# Nanobody variants against a Sphingomonas I78 family peptidase inhibitor

Target, an I78 family peptidase inhibitor from Sphingomonas: MTRLTPLVATGALLLVGCATLGKPAAPQPVCSADELTDYIGKPATAKLGEDIMQASGAKILQWIQPGQMVTMDFRADRLRVRLGPDNKVASANCG

Starting nanobody, numbered sequentially along the chain: DVQLQASGGGSVQAGGSLRLSCVASQNINSFNFMGWYRQVPGSQRERVALILTHSALYAGSVEGRFTISRDNAKNSIYLQMNNLKPEDSAVYYCRARNSGDYWGQGTQVTVSS

Structure prediction before any mutation:
């Protein structure tokens, strides 16, 4: 049973898929890096890991060490946080 | 279904302080994050502060002057704004995000020199 399929097809006039101009809130992507730019340069700690998952909405956190090889797969719910040699956040991207 | 009520804006002289409040219609622990954003006419809305489990995240322009805080019992977050500058003048919006993305109506802050 699809309890969350009140569709655009309901014909509720002026429904759209984005949360703009007083429309119903659109489903959020599982992971978004939009709020993460201020984490660049911060020390990578377990607590930062919990916070950055909250800020991104990710379900999976992957720390990537300098030079570490990673799979080329895509996961919509994963945040990849690349670290510099100083153990600080160098980048954070969903995938 | 989620309602956010922002208040506490007003007019102050430069160097003054204001405290913004945002009350949510549900338990704020249910959100991935809450935060404050601001918008000057003709500009895009910019992040001011987020509150997270272990820390807060601030825009560089407000760090050291603004403090975000949370009161779970009152389903509220706050923004204490100290040493206000004319460039802090904007409409301030409260945001909460989980599977949905919710915004308050905004409260005007005006800082005169």
């Amino acid at each position: 049973m699809t309890r969350l399929t009140p569709l655009v097809a309901t014909g509720a006039l002026l429904l759209v898929g984005c949360a703009t101009l007083g429309k119903p809130a659109a489903p959020q992507p599982v992971c978004s890096a939009d709020e993460l730019t201020d984490y660049i340069g911060k020390p990578a700690t377990a607590k930062l890991g919990e916070d950055i998952m909250q800020a991104s909405g990710a379900k999976i956190l992957q720390w990537i060490q300098p030079g570490q090889m990673v799979t080329m797969d895509f996961r919509a719910d994963r945040l990849r946080v690349r670290l510099g040699p100083d153990n600080k956040v160098a980048s954070a991207n969903c995938g | 279904d989620v309602q956010l009520q922002a208040s506490g804006g007003g007019s102050v002289q430069a160097g003054g302080s204001l405290r913004l409040s945002c009350v949510a219609s549900q338990n704020i622990n249910s959100f991935n994050f809450m935060g404050w954003y601001r918008q000057v006419p003709g500009s895009q809305r910019e992040r001011v502060a987020l509150i997270l489990t272990h820390s807060a995240l601030y825009a560089g322009s407000v760090e050291g002057r603004f403090t975000i805080s949370r009161d779970n019992a009152k389903n509220s977050i706050y923004l204490q704004m100290n040493n206000l500058k004319p460039e802090d003048s904007a409409v301030y919006y409260c945001r909460a995000r989980n599977s949905g993305d919710y915004w308050g109506q905004g409260t005007q802050v005006t800082v005169s020199s």

All structures and binding outcomes described here were computed rather than measured.

## L57N

L57N was predicted to be neutral, so the starting design remained the reference. The binder's Leu57, in CDR2, lay against the target's helical Asp38 and Tyr39. The more polar asparagine kept only Asp38, suggesting that the hydrophobic contact with Tyr39 was dispensable.

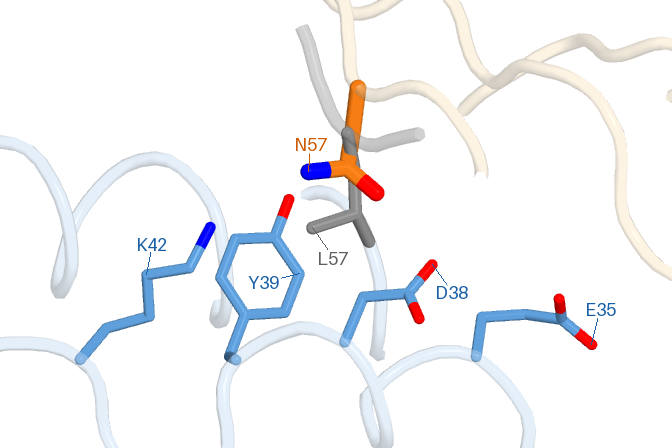
L57N near target Asp38 and Tyr39, with the old side chain gray, the new one orange and target residues blue. The close-ups each come from a single predicted structure, whose polar contacts are dashed; a bond that most other predictions lack is treated as absent in the text.

## R95Q

The calculation strongly disfavored R95Q. The binder's Arg95, in CDR3, had formed a salt bridge with Glu35 in a target loop, and the variant could not be docked reliably. Glutamine is shorter and uncharged, so the lost ion pair was the likely cause.

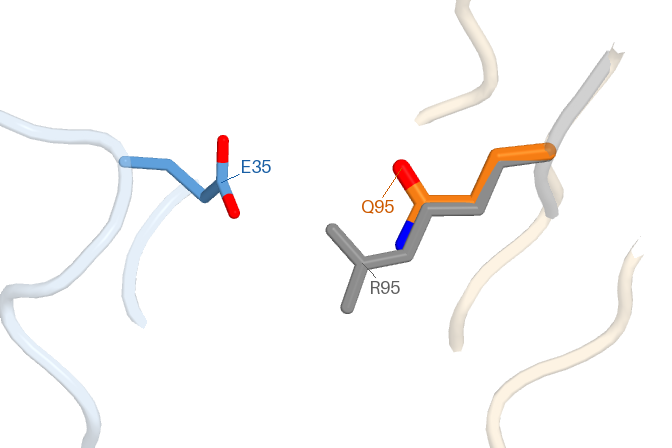
R95Q near target Glu35, superimposed on the reference pose.

## T53S, Y58D, R97L and S99T

Together, T53S, Y58D, R97L and S99T were predicted to diminish binding greatly. In the reference, binder Thr53 hydrogen-bonded to target Asp51 and Gln54, Arg97 and the Ser99 backbone bonded to target Gln28, and Tyr58 only grazed target Asp38. Leucine cannot reproduce arginine's side-chain hydrogen bonding, but no dependable pose emerged and no edit could be singled out.

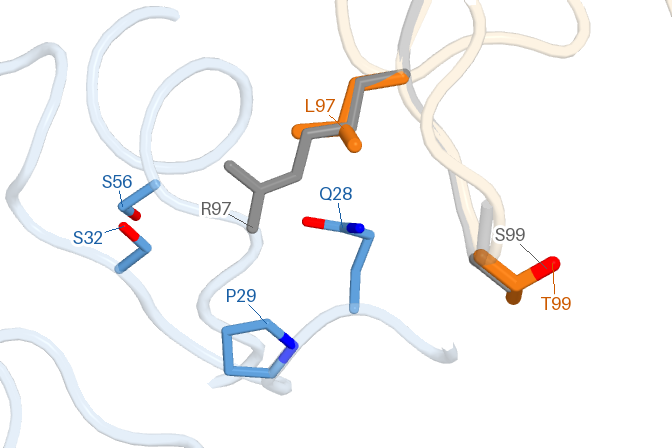
R97L and S99T near target Gln28 and Pro29, overlaid on the reference pose.

## R95K, R97Y, S99R and Y102R

The CDR3 edits R95K, R97Y, S99R and Y102R were computed to be unfavorable, and left the pose uncertain. Lysine preserved the charge facing target Glu35, though with different reach. The other edits altered residues that bonded to target Gln28 or brushed Ala25, so lysine's own effect was unresolved.

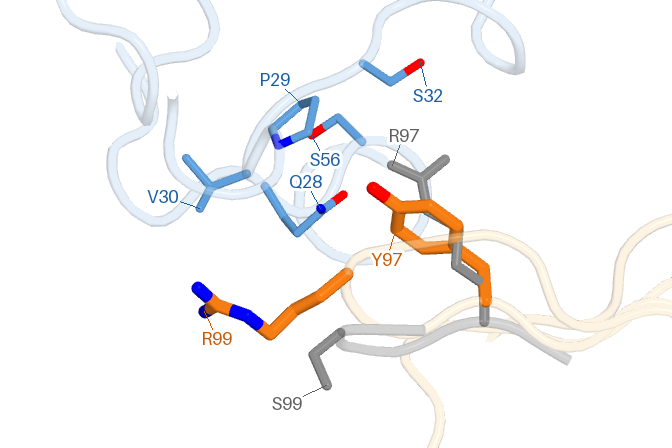
R97Y and S99R near target Gln28, Pro29 and Val30.

## T53L

T53L was predicted to destabilize the complex. In the binder's CDR2, leucine retained a backbone hydrogen bond to target Gln54 but lost threonine's side-chain bond to it and the backbone bond to Asp51. Farther away, CDR3 loosened its hold on target Gln28. A small hydroxyl-bearing residue apparently suited this polar helix face better.

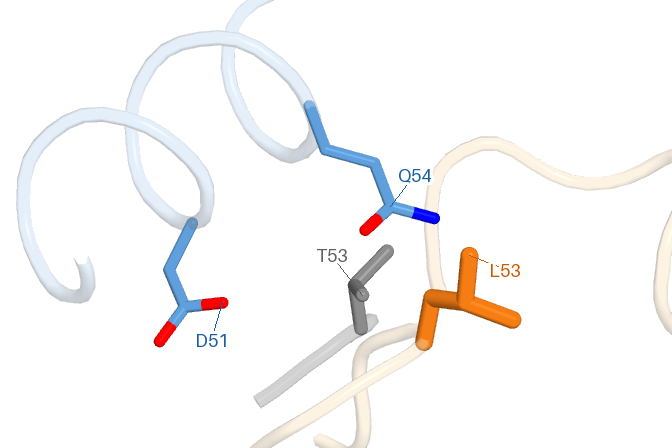
T53L beside target Asp51 and Gln54.

## D101N

D101N came out as neutral in the prediction and was not retained. Aspartate and asparagine at this CDR3 position both rested against target Gln28, so the negative charge seemed unnecessary. Binder Leu50 picked up contact with target Glu35, to no net benefit.

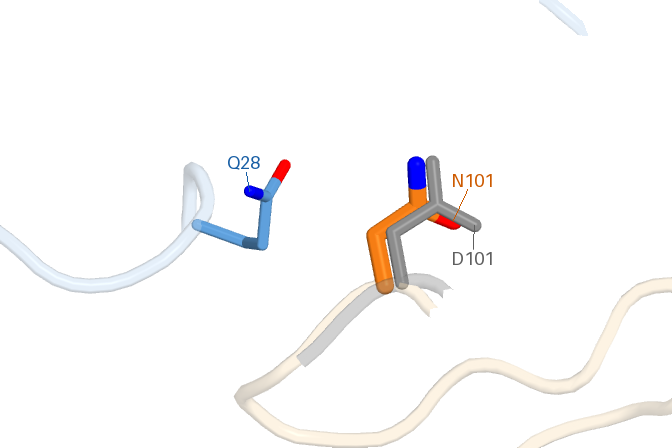
D101N beside target Gln28.

## T53I

The calculation disfavored T53I and could not place the variant with confidence. Isoleucine shares threonine's branching but lacks the hydroxyl that bonded to target Gln54. As with leucine, added bulk and lost polarity were plausible causes.

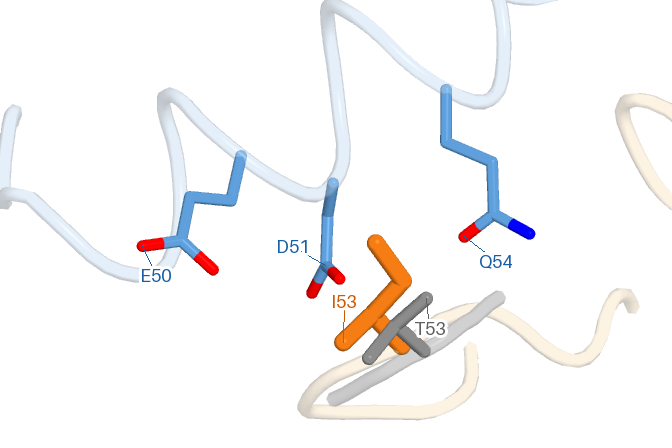
T53I near target Glu50, Asp51 and Gln54.

## G100Y

G100Y was predicted to boost binding, and this variant became the reference. The binder's Gly100, in CDR3, had only skimmed the target loop, whereas tyrosine lay against its Ala25, Ala26 and Pro27, small nonpolar residues well suited to an aromatic ring. The neighboring binder Asp101 gained a main-chain hydrogen bond with Ala26, and Leu52 reached target Gln54. These gains apparently outweighed losing binder Phe33's contact with Glu35 and Arg97's hydrogen bond to Gln28.

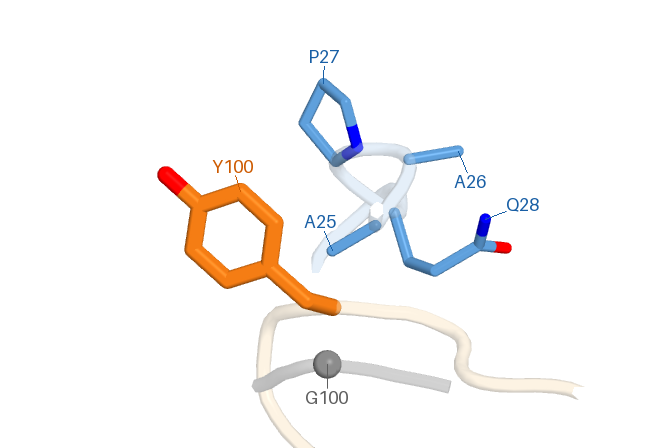
G100Y beside target Ala25, Ala26, Pro27 and Gln28.

## F33Y, T53R, H54N and S99G

Combining F33Y, T53R, H54N and S99G was predicted to be deleterious. Binder Tyr33 added target Glu35 to its existing Ala55 contact, but Arg53 kept only a backbone bond to Gln54. Asn54 traded histidine's contacts with target Lys47, Glu50 and Asp51 for a backbone bond to Lys47, and Gly99 lost the main-chain bond with Gln28. The binder's framework residues Tyr37 and Arg47 also packed less on Glu35. The losses were too dispersed to assign to one edit.

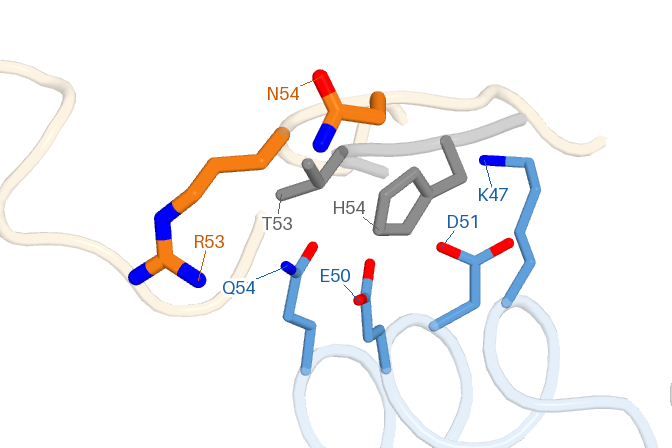
H54N and T53R near target Lys47, Glu50, Asp51 and Gln54.

## F33M, A59Y, R95Y and S99N

F33M, A59Y, R95Y and S99N were computed to be highly unfavorable, with no credible pose. Binder Phe33 had covered target Ala55, Ala59 had grazed Asp38, and Ser99 had bonded to Gln28. Removing Arg95's salt bridge to target Glu35 may have sufficed, given R95Q, although this variant did not isolate it.

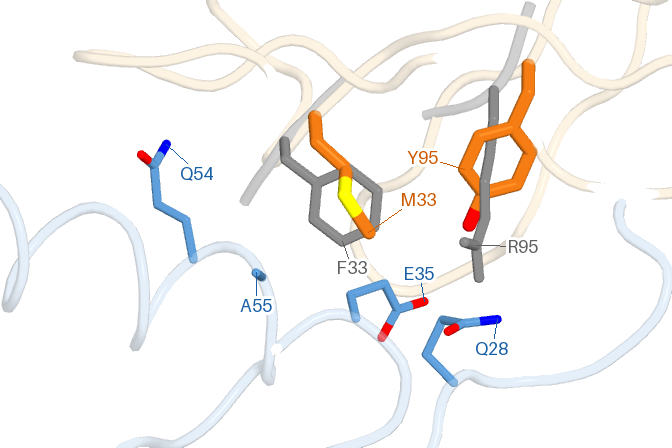
F33M and R95Y near target Gln28, Glu35, Gln54 and Ala55.

## L50Q

L50Q was predicted to diminish binding. The binder's Leu50, in CDR2, made only slight contact with target Glu35; glutamine also approached Tyr39 and Ala55 but made no hydrogen bond. Binder Arg47 lost its packing on Glu35, and Thr53 and His54 lost bonds to target Asp51 and Glu50, respectively. An unsatisfied amide may have disturbed its neighbors.

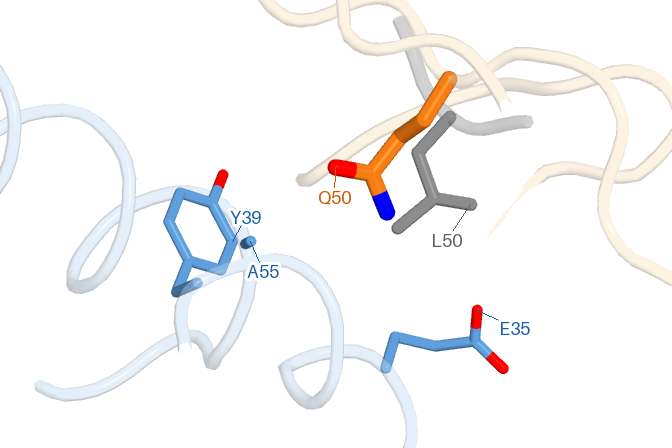
L50Q near target Glu35, Tyr39 and Ala55.

## T53L, L57W, R95G and D101N

A large predicted destabilization followed from T53L, L57W, R95G and D101N, and the pose was unresolved. The variant removed the binder's hydroxyl facing target Gln54 and its Arg95 charge facing Glu35, both costly in earlier predictions. D101N had been neutral alone, and the effect of a bulky tryptophan beside target Asp38 and Tyr39 could not be separated.

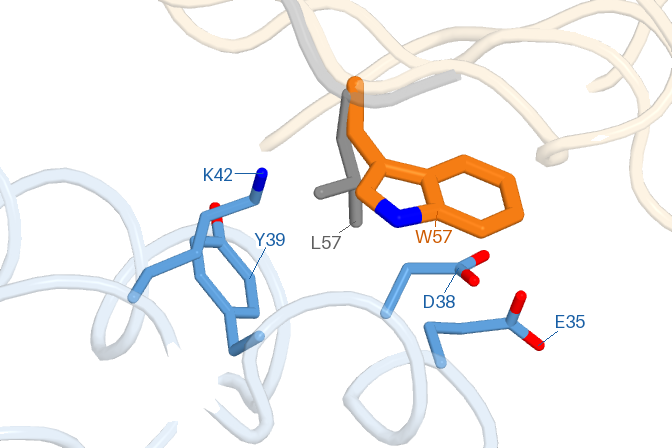
L57W near target Asp38 and Tyr39, superimposed on the reference pose.

## N32L, H54W, A59K and D101S

The calculation strongly favored N32L, H54W, A59K and D101S, which joined G100Y in a new reference. Leu32, in the binder's CDR1, kept asparagine's backbone bond to target Gln54 and added packing against it. Ser101 preserved aspartate's contacts with target Ala26 and Gln28, while Lys59, like alanine, merely brushed Asp38. Trp54 gave up histidine's contacts with target Glu50 and Asp51 and scarcely reached Lys47.

Elsewhere, binder Arg47 gained a bond to the Glu35 backbone, Leu50 settled against Glu35, and Arg95 bonded to Gln28, while Thr53 and Ser55 lost backbone bonds to Asp51. A tighter fit around Glu35 may have helped, but the contacts did not clearly explain so large a gain, and no edit could be credited alone.

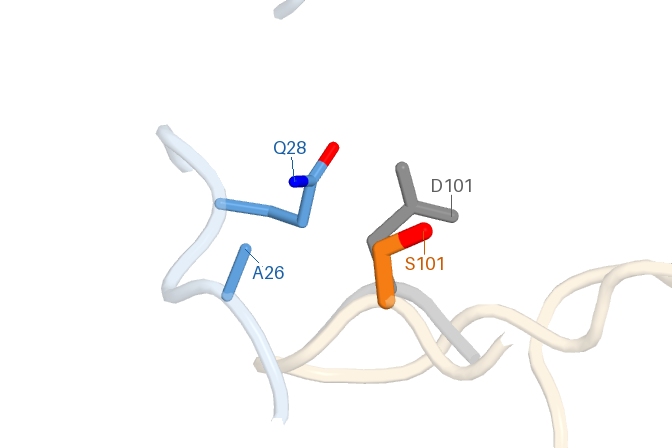
D101S beside target Ala26 and Gln28.

## S55G

S55G was predicted to be severely deleterious, and no reliable pose was found. The binder's Ser55, in CDR2, had hydrogen-bonded to the target's helical Asp51. Glycine removes the hydroxyl and makes the backbone more flexible, either of which could have mattered.

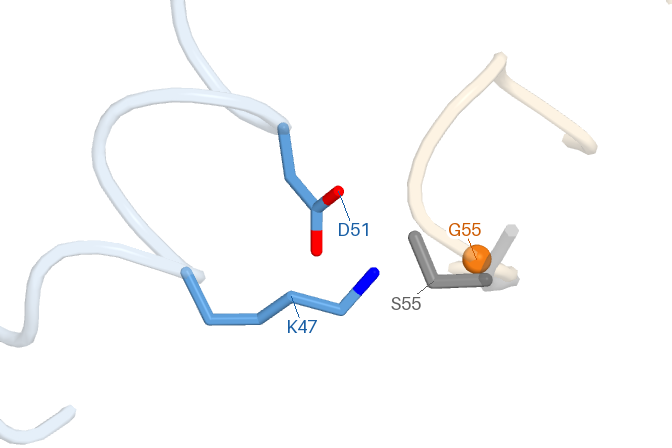
S55G near target Lys47 and Asp51, overlaid on the reference pose.

## L32M, K59Y, R95Y and Y102R

L32M, K59Y, R95Y and Y102R were together predicted to destabilize the complex markedly, leaving its geometry uncertain. Binder Leu32 had contacted target Gln54, Tyr102 had rested on Ala25, and Lys59 was peripheral. Arg95, which now engaged both target Glu35 and Gln28, was again the likeliest loss to matter.

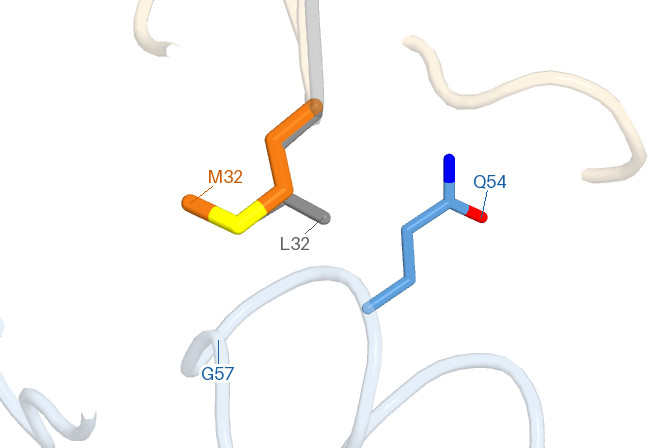
L32M near target Gln54 and Gly57, superimposed on the reference pose.

## L32S, L50Y, R97S and S99N

The set L32S, L50Y, R97S and S99N was heavily disfavored by the calculation and gave no trustworthy pose. Binder Arg97 had bonded to the backbone of target Pro29, Val30 and Ser56, a span serine is too short to cover. Serine at 32 also offered less surface to target Gln54, and tyrosine at 50 may have crowded Glu35. Their shares, and that of replacing Ser99 beside Gln28, were unknown.

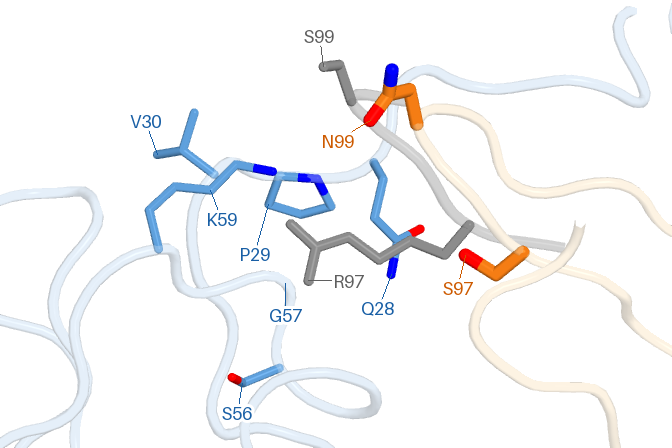
R97S and S99N near target Gln28, Pro29, Val30 and Ser56.

## L32S, L50R, W54D and S55H

L32S, L50R, W54D and S55H were predicted to diminish binding sharply. The variant replaced the binder leucines lying on target Gln54 and Glu35, the tryptophan near Lys47, and the serine bonded to Asp51. Arg50 and Asp54 offered complementary charges to Glu35 and Lys47, but no convincing pose supported either pairing.

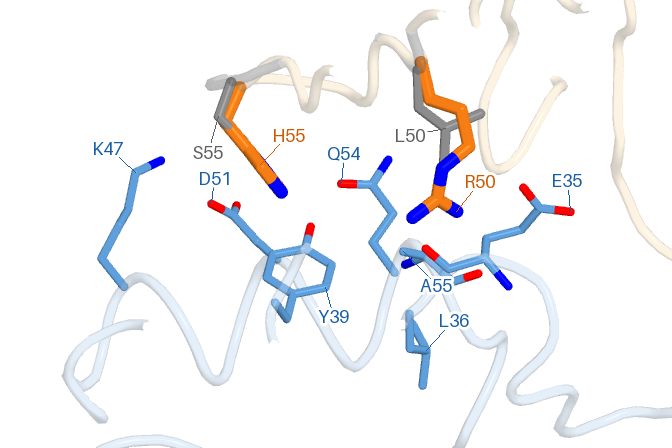
L50R and S55H near target Glu35, Tyr39 and Asp51, overlaid on the reference pose.

## T53V, S55D, R95Y and R97K

T53V, S55D, R95Y and R97K were computed to be very unfavorable, without a dependable pose. The binder lost its hydroxyls facing target Gln54 and Asp51, and Asp55 probably put like charges together. Tyr95 could not form a salt bridge with target Glu35, and Lys97 lacked arginine's broad hydrogen-bonding group. Any of these could have contributed.

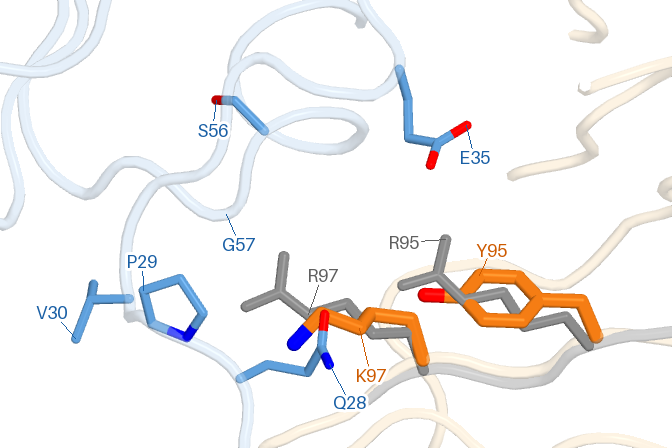
R97K and R95Y near target Gln28, Pro29, Val30 and Glu35, superimposed on the reference pose.

## What the target wants from a binder

The best design carried N32L, H54W, A59K, G100Y and D101S. It was predicted to bind far better than the start, with moderate confidence in the modelled interface.

Its sequence: DVQLQASGGGSVQAGGSLRLSCVASQNINSFLFMGWYRQVPGSQRERVALILTWSALYKGSVEGRFTISRDNAKNSIYLQMNNLKPEDSAVYYCRARNSYSYWGQGTQVTVSS

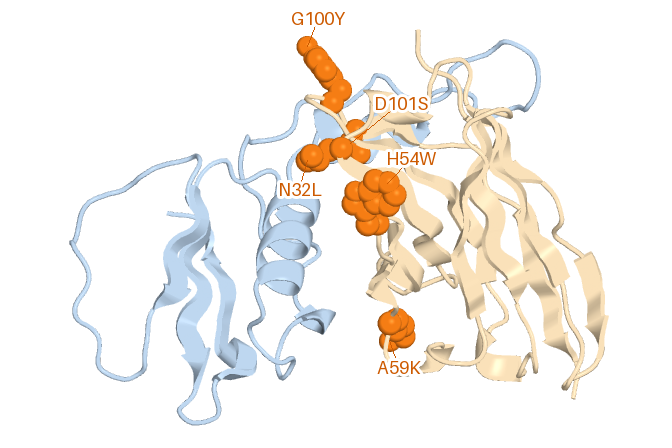
The whole final complex, with the target pale blue, the binder pale orange and side chains that differ from the start as orange spheres.

The predictions favored positive charge around target Glu35, above all binder Arg95. Framework Arg47 paired with Glu35 and Asp38, and Tyr37 bonded to Glu35, though neither was varied. Against target Asp51 and Gln54, the calculation preferred small hydroxyl-bearing residues, binder Ser55 and Thr53, flanked in the model by nonpolar Leu32, Phe33 and Leu52. Along the target loop from Ala25 to Val30, it favored an aromatic ring at binder position 100, accompanied by hydrogen bonds from Arg97 and the backbones of residues 99 and 101.

Binder positions 57 and 101 tolerated asparagine, and His54's contacts appeared expendable. The predictions argued against removing the charge at 95, putting a large aliphatic residue at 53 or glycine at 55, and replacing Leu50 with glutamine.